Computed effects of antibody swaps at a strand-rich site on CheW

The target is the chemotaxis protein CheW from Burkholderiales, an adaptor that links chemoreceptors to the kinase CheA in bacterial signaling; the sequence used may be one domain of it.

Target sequence: MSSTDIALRGQTELSTTQSPATRQYLSFRLGAEEYGIDILRVQEIRSYEAPTRVAYAPDFMKGVVNLRGAIVPIIDLRLCMGGQAEYDSSTVVIVLNVRSRVMGVVVDSVSDVLELDPASIKPAPEVSSSMDTRFITGISRVGERMLILMDIQGLMSSEQMGLA

The site is built mostly from strands, with short helical and loop stretches beside them. It mixes greasy residues (target I39, L40, I45, V92, V110, V113 and L114) with acids (target E44, D112 and E115) and the polar target Q24. Structures and outcomes alike are model predictions, so experiments may show something different.

The binder is an antibody Fv, numbered sequentially along each chain.

Starting heavy and light chains: VH: DVKLQESGGGSVKLGGSLKLSCVVSGFTFSSYTMSWVRQTPEKRLELVAVIRADGGSTYYPDNVKGRFTISRDNAENTLYLQMSSLKSEDTALYYCARNHQRSVVFEYWGQGTSVTVSS VL: DIQLTQSPASLAVSLGQRATISCRASQSLTGSRNLYMHWYQHKPGQPPKLLIKYDIIRESGVPARFSGSGSGTDFTLNIHPVEEEDTATYYCQHHEDWSATFGGGTKLEIK

The two are predicted to dock like this:
């Protein structure tokens, strides 16, 4: 019996033994790739609206928005990774809560909120990706799609992002 | 293709009992949380009951708790709703629904089975 | 409990125009953001159909002319351009943990 079978005592699905919040991921696209982040880090999801620009900021720092009285910096994650950024009706800002900081990241689109079986997550970093491998925590297949799981807290706290 | 087919509706007297069934196909039933949702004659939608894939975790809103029992037979791909002590406000079209994973979001619905409670 | 108030109760829109359906929550969904808004379409003679989940995410097969948005206590479903096949009643819904609450519905008719 594998370790995953222990959680199936009583002929039940694993979902009843775990908190829904610890296993749910928001999936989003950056270019041709689909990424997942822990939904506990997501405060809200909004369509892109051009933010107020901030002088002398890097190109990936699109500016700030007033979100119900809070000033929230908006970072284009596509530009952080050396990609291209187009803005259209599918473009989304994911508002994150990272170590008591609120910030928005711009992505190409948001696909779903998915619950993943921890046993289905492969830890192998050998899968080719445009994301810096330091911030990849795993890979999971969802149907015909590959979901690249990202440590968004680690990424957004890194010194190269200029936000820490 | 995901398919949900309800049955067992009909007319019943106040205080009576009725058991609804929903036979499913097109997905691994034993892996999904399932729900019953009803539409009243006033066209309002109301959650009636939720059951997790394991069959042991259930939820009922207060207005049906103690009167309704949701259950499932994973071997027969069938969801059930046992209704007892029926009231006039239980008159509705009852839908079987598949939840999006464990969330209370209803991604697939059946055609519904009608229940009329009369005096 | 959070109550959902939809407006208008009914709406008649010319073909090709914009339909805007509002859903107001009785309490703010700010701060600890654990609540999301979902939208359903219920056409006469058909089962309800999930259109939008988690505020803005279109379900597979839903045309891009359907879009969701929300701010604080106010959420909207937009349909642009409206087509004849969009005649239906539209419901908003939130959930918290195990519970779900639906709005009262908005009936859309195409003139």
């Amino acid at each position: 019996m594998s370790s995953t079978d222990i959680a199936l005592r009583g002929q039940t699905e694993l979902s009843t033994t775990q908190s829904p919040a610890t296993r749910q991921y928001l999936s989003f696209r950056l270019g041709a790739e689909e990424y997942g982040i822990d939904i506990l880090r997501v405060q809200e999801i909004r369509s892109y609206e051009a933010p107020t620009r901030v002088a002398y900021a890097p190109d990936f720092m699109k500016g700030v928005v007033n979100l119900r009285g809070a000033i929230v910096p908006i970072i284009d994650l596509r530009l952080c990774m050396g990609g291209q950024a187009e803005y259209d009706s599918s473009t989304v800002v994911i508002v994150l809560n990272v170590r008591s900081r609120v910030m928005g990241v711009v992505v190409d689109s948001v696909s779903d909120v998915l619950e993943l079986d921890p046993a289905s997550i492969k830890p192998a970093p050998e899968v080719s990706s445009s994301m810096d491998t330091r911030f990849i925590t795993g890979i999971s297949r969802v149907g015909e799609r590959m979901l690249i799981l990202m440590d968004i807290q680690g990424l957004m706290s890194s010194e190269q992002m200029g936000l820490a | 293709d995901v398919k949900l087919q309800e049955s067992g509706g009909g007319s019943v007297k106040l205080g009576g009992s009725l058991k609804l069934s929903c036979v499913v196909s097109g997905f691994t039933f034993s892996s999904y949380t399932m729900s019953w949702v009803r539409q009243t004659p006033e066209k309002r939608l109301e959650l009636v009951a939720v059951i997790r894939a394991d069959g042991g975790s259930t939820y009922y809103p207060d207005n049906v708790k103690g009167r309704f029992t949701i259950s499932r037979d994973n071997a027969e791909n069938t969801l059930y709703l046992q209704m007892s002590s029926l009231k006039s406000e239980d008159t509705a079209l009852y839908y079987c629904a598949r939840n999006h994973q464990r969330s209370v979001v209803f991604e697939y619905w059946g055609q519904g089975t009608s229940v009329t409670v009369s005096s | 409990d959070i109550q959902l108030t939809q407006s208008p109760a009914s709406l008649a829109v010319s073909l090709g125009q914009r339909a805007t359906i509002s859903c107001r929550a009785s309490q703010s969904l700010t701060g600890s953001r654990n609540l999301y808004m979902h939208w359903y379409q219920h056409k006469p003679g058909q089962p309800p159909k999930l259109l939008i989940k988690y505020d803005i995410i279109r379900e597979s097969g839903v045309p891009a002319r359907f879009s969701g948005s929300g701010s604080g206590t106010d959420f909207t479903l937009n349909i642009h351009p409206v087509e004849e096949e969009d005649t239906a009643t539209y419901y908003c819904q939130h959930h918290e943990d195990w519970s779900a609450t639906f709005g009262g519905g908005t009936k859309l008719e195409i003139k």

In the starting model, heavy-chain H100, Q101 and R102 meet target D112 through E115. Light-chain K53 forms a salt bridge with target D112, while light-chain Y54, I56 and I57 lie against target I45, V92, V110, S111, D112 and V113. This design is the first reference.

The first mutant carries heavy-chain R102L. In the reference, R102 rests against target E115. With R102L, the predicted hold of the binder on the target loosens by a large margin, and the reference stands. The model gives L102 no dependable placement. A plausible reason is that leucine offers no polar group to the acidic E115.

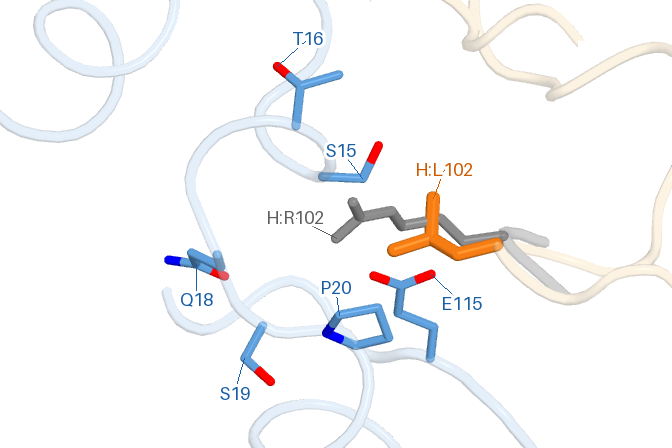
Heavy-chain R102L laid onto the earlier design's pose, with the old side chain gray, the new one orange and target S15, T16, Q18, S19, P20 and E115 blue. Throughout, dashed lines are the polar contacts of just the one model drawn; a bond that most other predictions lack is treated as absent in the text.

The next mutant carries light-chain T30E. T30 sits at the edge of the interface, with only slight contact to target R68. Flag on T30E: possible affinity gain, by prediction, and E30 enters the reference. Yet E30 itself makes no steady contact. The pose shifts, light-chain L35 now packs against target I39, and light-chain Y36 hydrogen-bonds to target Q24, while heavy-chain H100 loses its bond to the backbone of target V113. An acid near R68 is reasonable on charge, but the contacts do not show that this causes the gain.

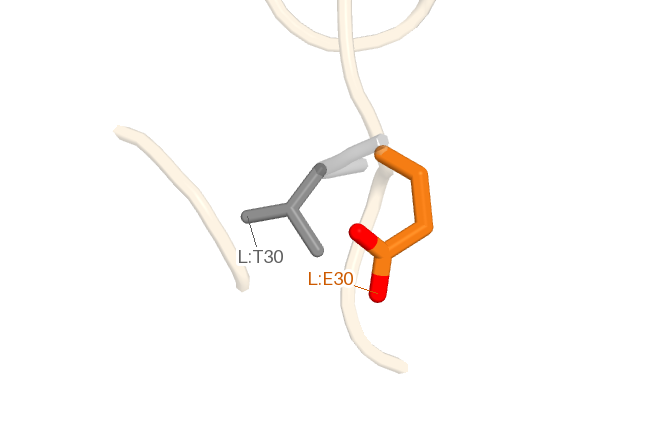
Light-chain T30E, with the old binder laid onto the new pose and no target residue close enough to be drawn.

Light-chain S32P follows. S32 touches target I39 and shares a backbone-to-backbone hydrogen bond with target V42. Our calculations indicate that S32P favors complex formation with the target, so P32 joins E30 in the reference. The V42 bond is gone, and P32 packs against target I39 and L40. Proline's greasier side chain probably suits these two residues better than serine's hydroxyl.

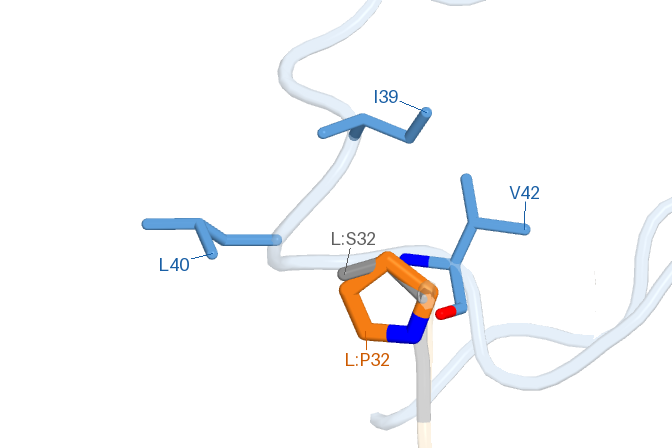
Light-chain S32P beside target I39, L40 and V42.

Another mutant combines heavy-chain R102Q with light-chain L35R and Y36P. In the reference, R102 lies against target E115, L35 packs among target I39, V42, E44 and I45, and Y36 both hydrogen-bonds to target Q24 and packs on I39. The trio is likely a severe setback by prediction, and the reference stays. Q102 still reaches E115, but R35 and P36 have no steady contact. New heavy-chain contacts with target T12 and L14 do not make up for this. Charged arginine is a poor match for the greasy part of the L35 pocket, though the three swaps cannot be separated.

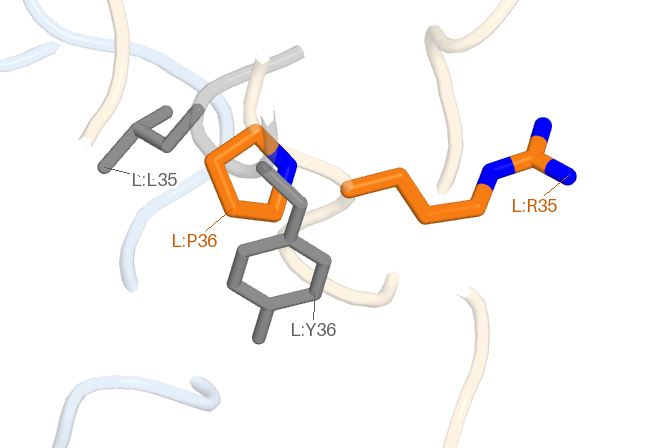
Light-chain L35R and Y36P, with the old binder laid onto the new pose and no target residue close enough to be drawn.

Light-chain I57H changes a residue that packs against target V110, S111 and D112. With I57H, the modelled hold on the target loosens greatly, and the reference is kept. H57 has no reliable position in the model. Histidine is more polar than isoleucine, which probably makes it a weaker partner for V110.

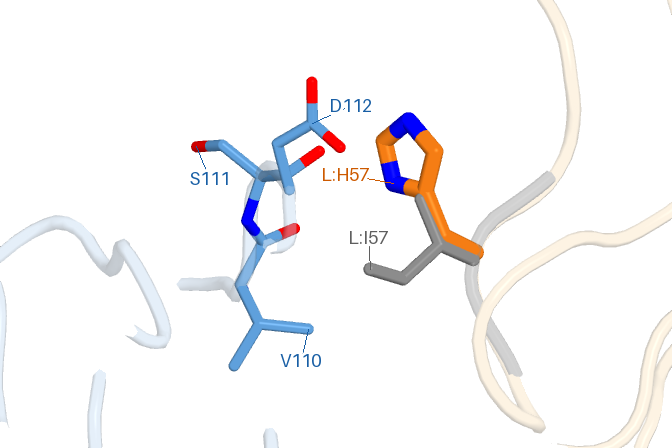
Light-chain I57H laid onto the earlier design's pose, with target V110, S111 and D112.

The next mutant joins heavy-chain H100Y to light-chain P32G and Y36I. H100 hydrogen-bonds to and packs on target D112, P32 covers target I39 and L40, and Y36 contacts target Q24 and I39. Flag on the combination: possible affinity loss, predicted to be large, so none of it is carried forward. Y100 keeps the D112 bond and adds one to the backbone of target V113, and heavy-chain R102 gains a salt bridge with target E115. G32 and I36, however, make no steady contact. Glycine has no side chain with which to cover I39 and L40, which may contribute, but the set does not isolate any one swap.

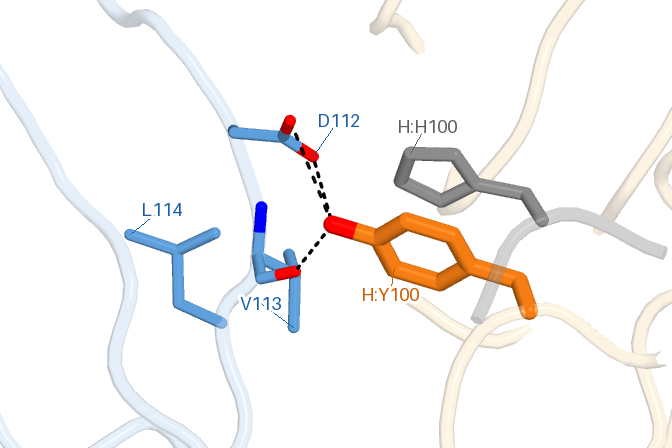
Heavy-chain H100Y beside target D112, V113 and L114.

Light-chain Y54P alters a residue that packs on target V113. Our calculations indicate that Y54P strongly disfavors complex formation with the target, and Y54 remains in the reference. P54 still touches V113, while neighboring light-chain I57 gives up D112 and gains target I45. The loss of the aromatic ring may matter, but these modest contact changes do not explain so large a drop.

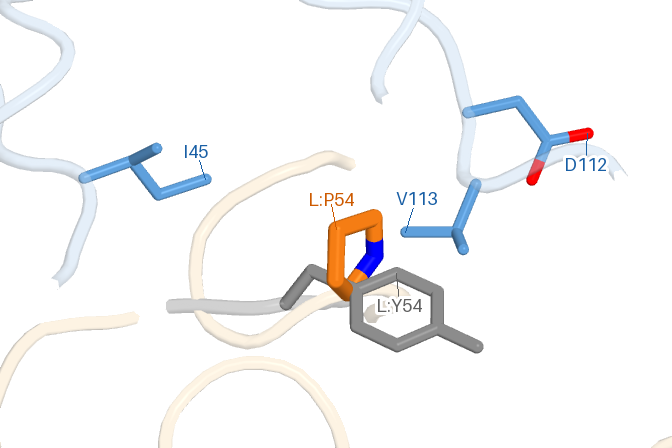
Light-chain Y54P beside target I45, D112 and V113.

Heavy-chain H100Y is now tried alone, replacing the histidine that bonds to and packs on target D112. It is likely a wash by prediction, and H100 stays in the reference. Y100 again bonds to D112 and to the backbone of target V113. Nearby heavy-chain residues gain contacts, but light-chain Y36 loses target Q24 and I56 loses target R46 and V92. Gains and losses may roughly cancel. This result also makes H100Y an unlikely sole cause of the earlier triple mutant's drop.

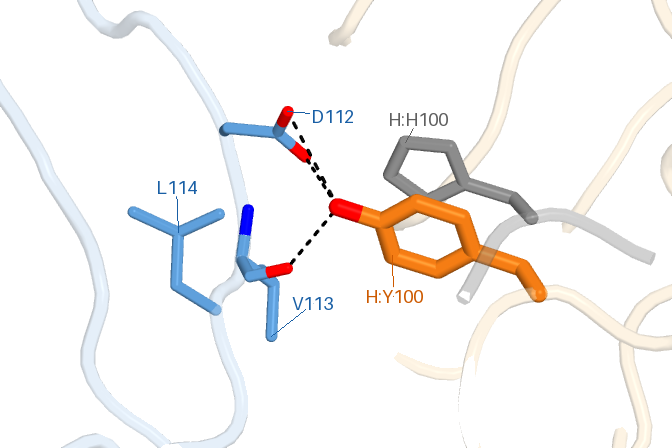
Heavy-chain H100Y, as a single swap, beside target D112, V113 and L114.

Heavy-chain R102S revisits the arginine resting on target E115. With R102S, the computed hold on the target is essentially unchanged, and R102 is retained. S102 hydrogen-bonds to E115. A small polar group can apparently stand in for arginine here, where leucine could not.

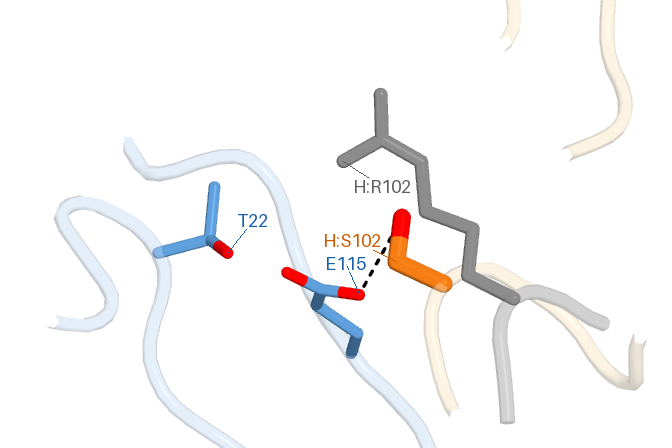
Heavy-chain R102S beside target T22 and E115.

The following mutant puts heavy-chain H100Y and R102S together with light-chain E59V. H100 and R102 contact target D112 and E115 as before, and E59 has no steady contact. Flag on the trio: possible affinity gain, again a prediction, and Y100, S102 and V59 all enter the reference. Y100 bonds to D112 and the backbone of target V113, and S102 bonds to E115 through both side chain and backbone. Heavy-chain S103 and light-chain Y54 each pick up target Q24. V59 still touches nothing steadily. The two heavy-chain swaps are each neutral alone, and E59V is never tested alone, so the gain belongs to the set.

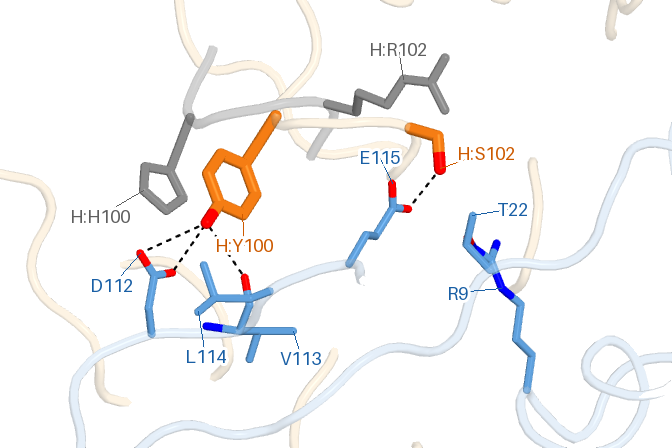
Heavy-chain H100Y and R102S beside target R9, T22, D112, V113, L114 and E115.

Next come heavy-chain Y100M and Q101R with light-chain L35M. Y100 holds D112 and V113, Q101 packs on target L114 and E115 and bonds to the E115 backbone, and L35 fills the space among target I39, V42, E44 and I45. Our calculations indicate that the trio is neutral toward complex formation with the target, so the reference is unchanged. M100 only packs on D112, and R101 has little contact. M35 still packs on I39 and I45 and adds target L26, as expected of another greasy side chain. Heavy-chain R52 also gains a salt bridge with E115, which may offset some losses.

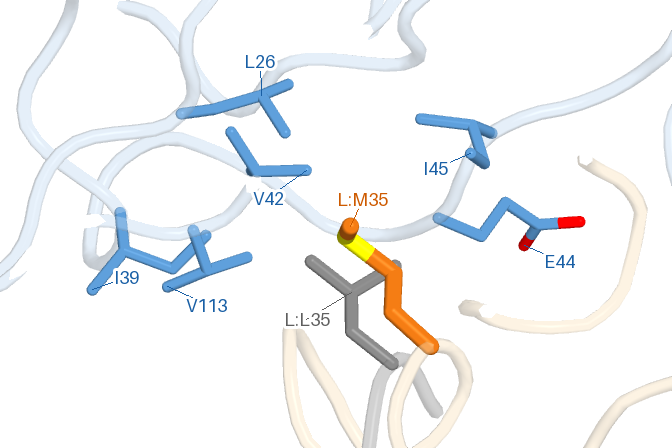
Light-chain L35M beside target L26, I39, V42, E44, I45 and V113.

Light-chain D55L replaces a residue that just grazes target I45. It is likely a wash by prediction, and D55 stays. L55 grazes I45 in much the same way, while light-chain L35 and S71 lose contacts with target E44. With so little contact before or after, position 55 probably has little influence.

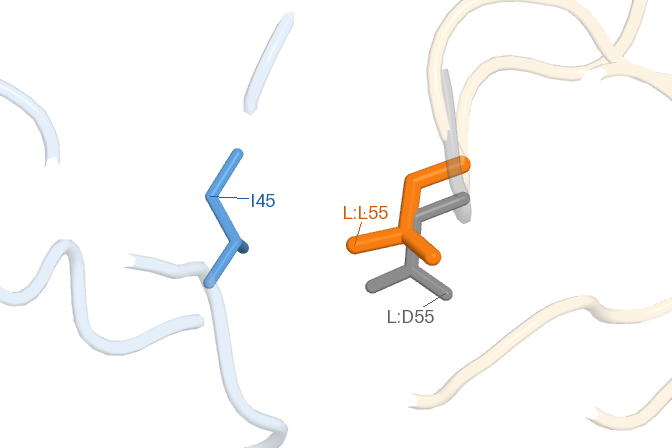
Light-chain D55L beside target I45.

Light-chain G31W places a large aromatic where glycine only skims target V42 and Q43. With G31W, the predicted hold on the target loosens, and G31 is kept. W31 makes many contacts, spanning target I39 to I45, but heavy-chain Y100 loses the V113 backbone and Q101 and S102 lose contacts with E115. The bulky ring may gain its own contacts at the expense of the heavy chain's.

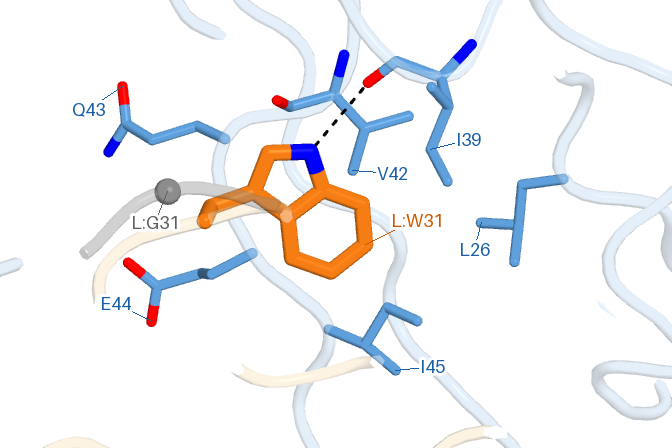
Light-chain G31W, with the old binder laid onto the new pose and target L26, I39, V42, Q43, E44 and I45.

Light-chain G31T makes a smaller change at the same glycine. Flag on G31T: possible affinity loss, by prediction, and G31 stays in the reference. T31 bonds to the backbone of target V42, and light-chain Y36 regains target Q24. Light-chain L35 and S71 lose contacts with E44, and I56 loses target V110. The E44 losses also occur with D55L at no predicted cost, so the contacts leave this result only partly explained.

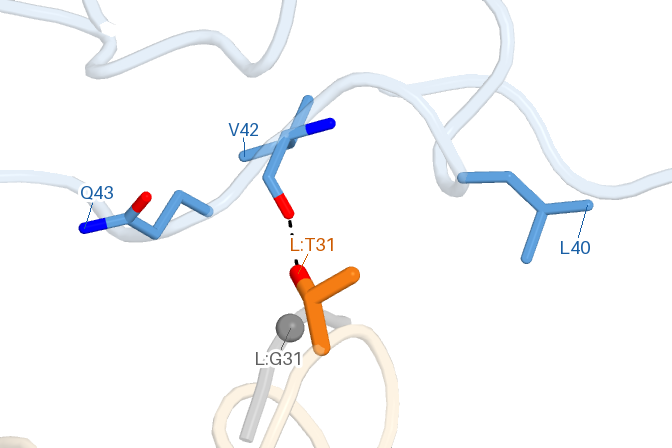
Light-chain G31T beside target L40, V42 and Q43.

The best design overall is therefore the mutant that brought in Y100, S102 and V59, on top of light-chain E30 and P32. It is predicted to be far better than the start.

Final heavy and light chains: VH: DVKLQESGGGSVKLGGSLKLSCVVSGFTFSSYTMSWVRQTPEKRLELVAVIRADGGSTYYPDNVKGRFTISRDNAENTLYLQMSSLKSEDTALYYCARNYQSSVVFEYWGQGTSVTVSS VL: DIQLTQSPASLAVSLGQRATISCRASQSLEGPRNLYMHWYQHKPGQPPKLLIKYDIIRVSGVPARFSGSGSGTDFTLNIHPVEEEDTATYYCQHHEDWSATFGGGTKLEIK

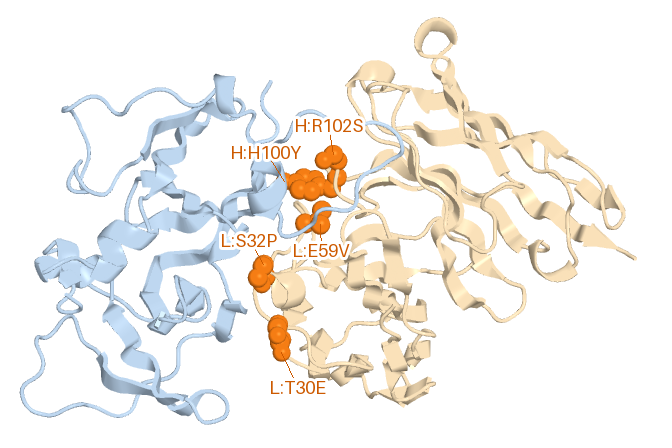
The whole final complex, with the target pale blue, the binder pale orange and the side chains that differ from the start shown as orange spheres.

Overall, the predictions favor a binder that matches both the greasy and the acidic parts of this site. Light-chain 57 should stay greasy against target V110, and light-chain 54 should stay tyrosine rather than proline. Light-chain 35 appears to want a greasy side chain: methionine is tolerated and arginine is suspect, though both were tested only in combinations. Proline suits light-chain 32, over target I39 and L40. Heavy-chain 102 needs a polar side chain facing target E115; serine or arginine serves, and leucine is to be avoided. Heavy-chain 100 accepts histidine or tyrosine near target D112, where light-chain K53 also supplies a salt bridge that no mutant tests. Light-chain 31 is best left as glycine, since both a large and a small replacement are predicted to cost affinity, even while adding contacts of their own.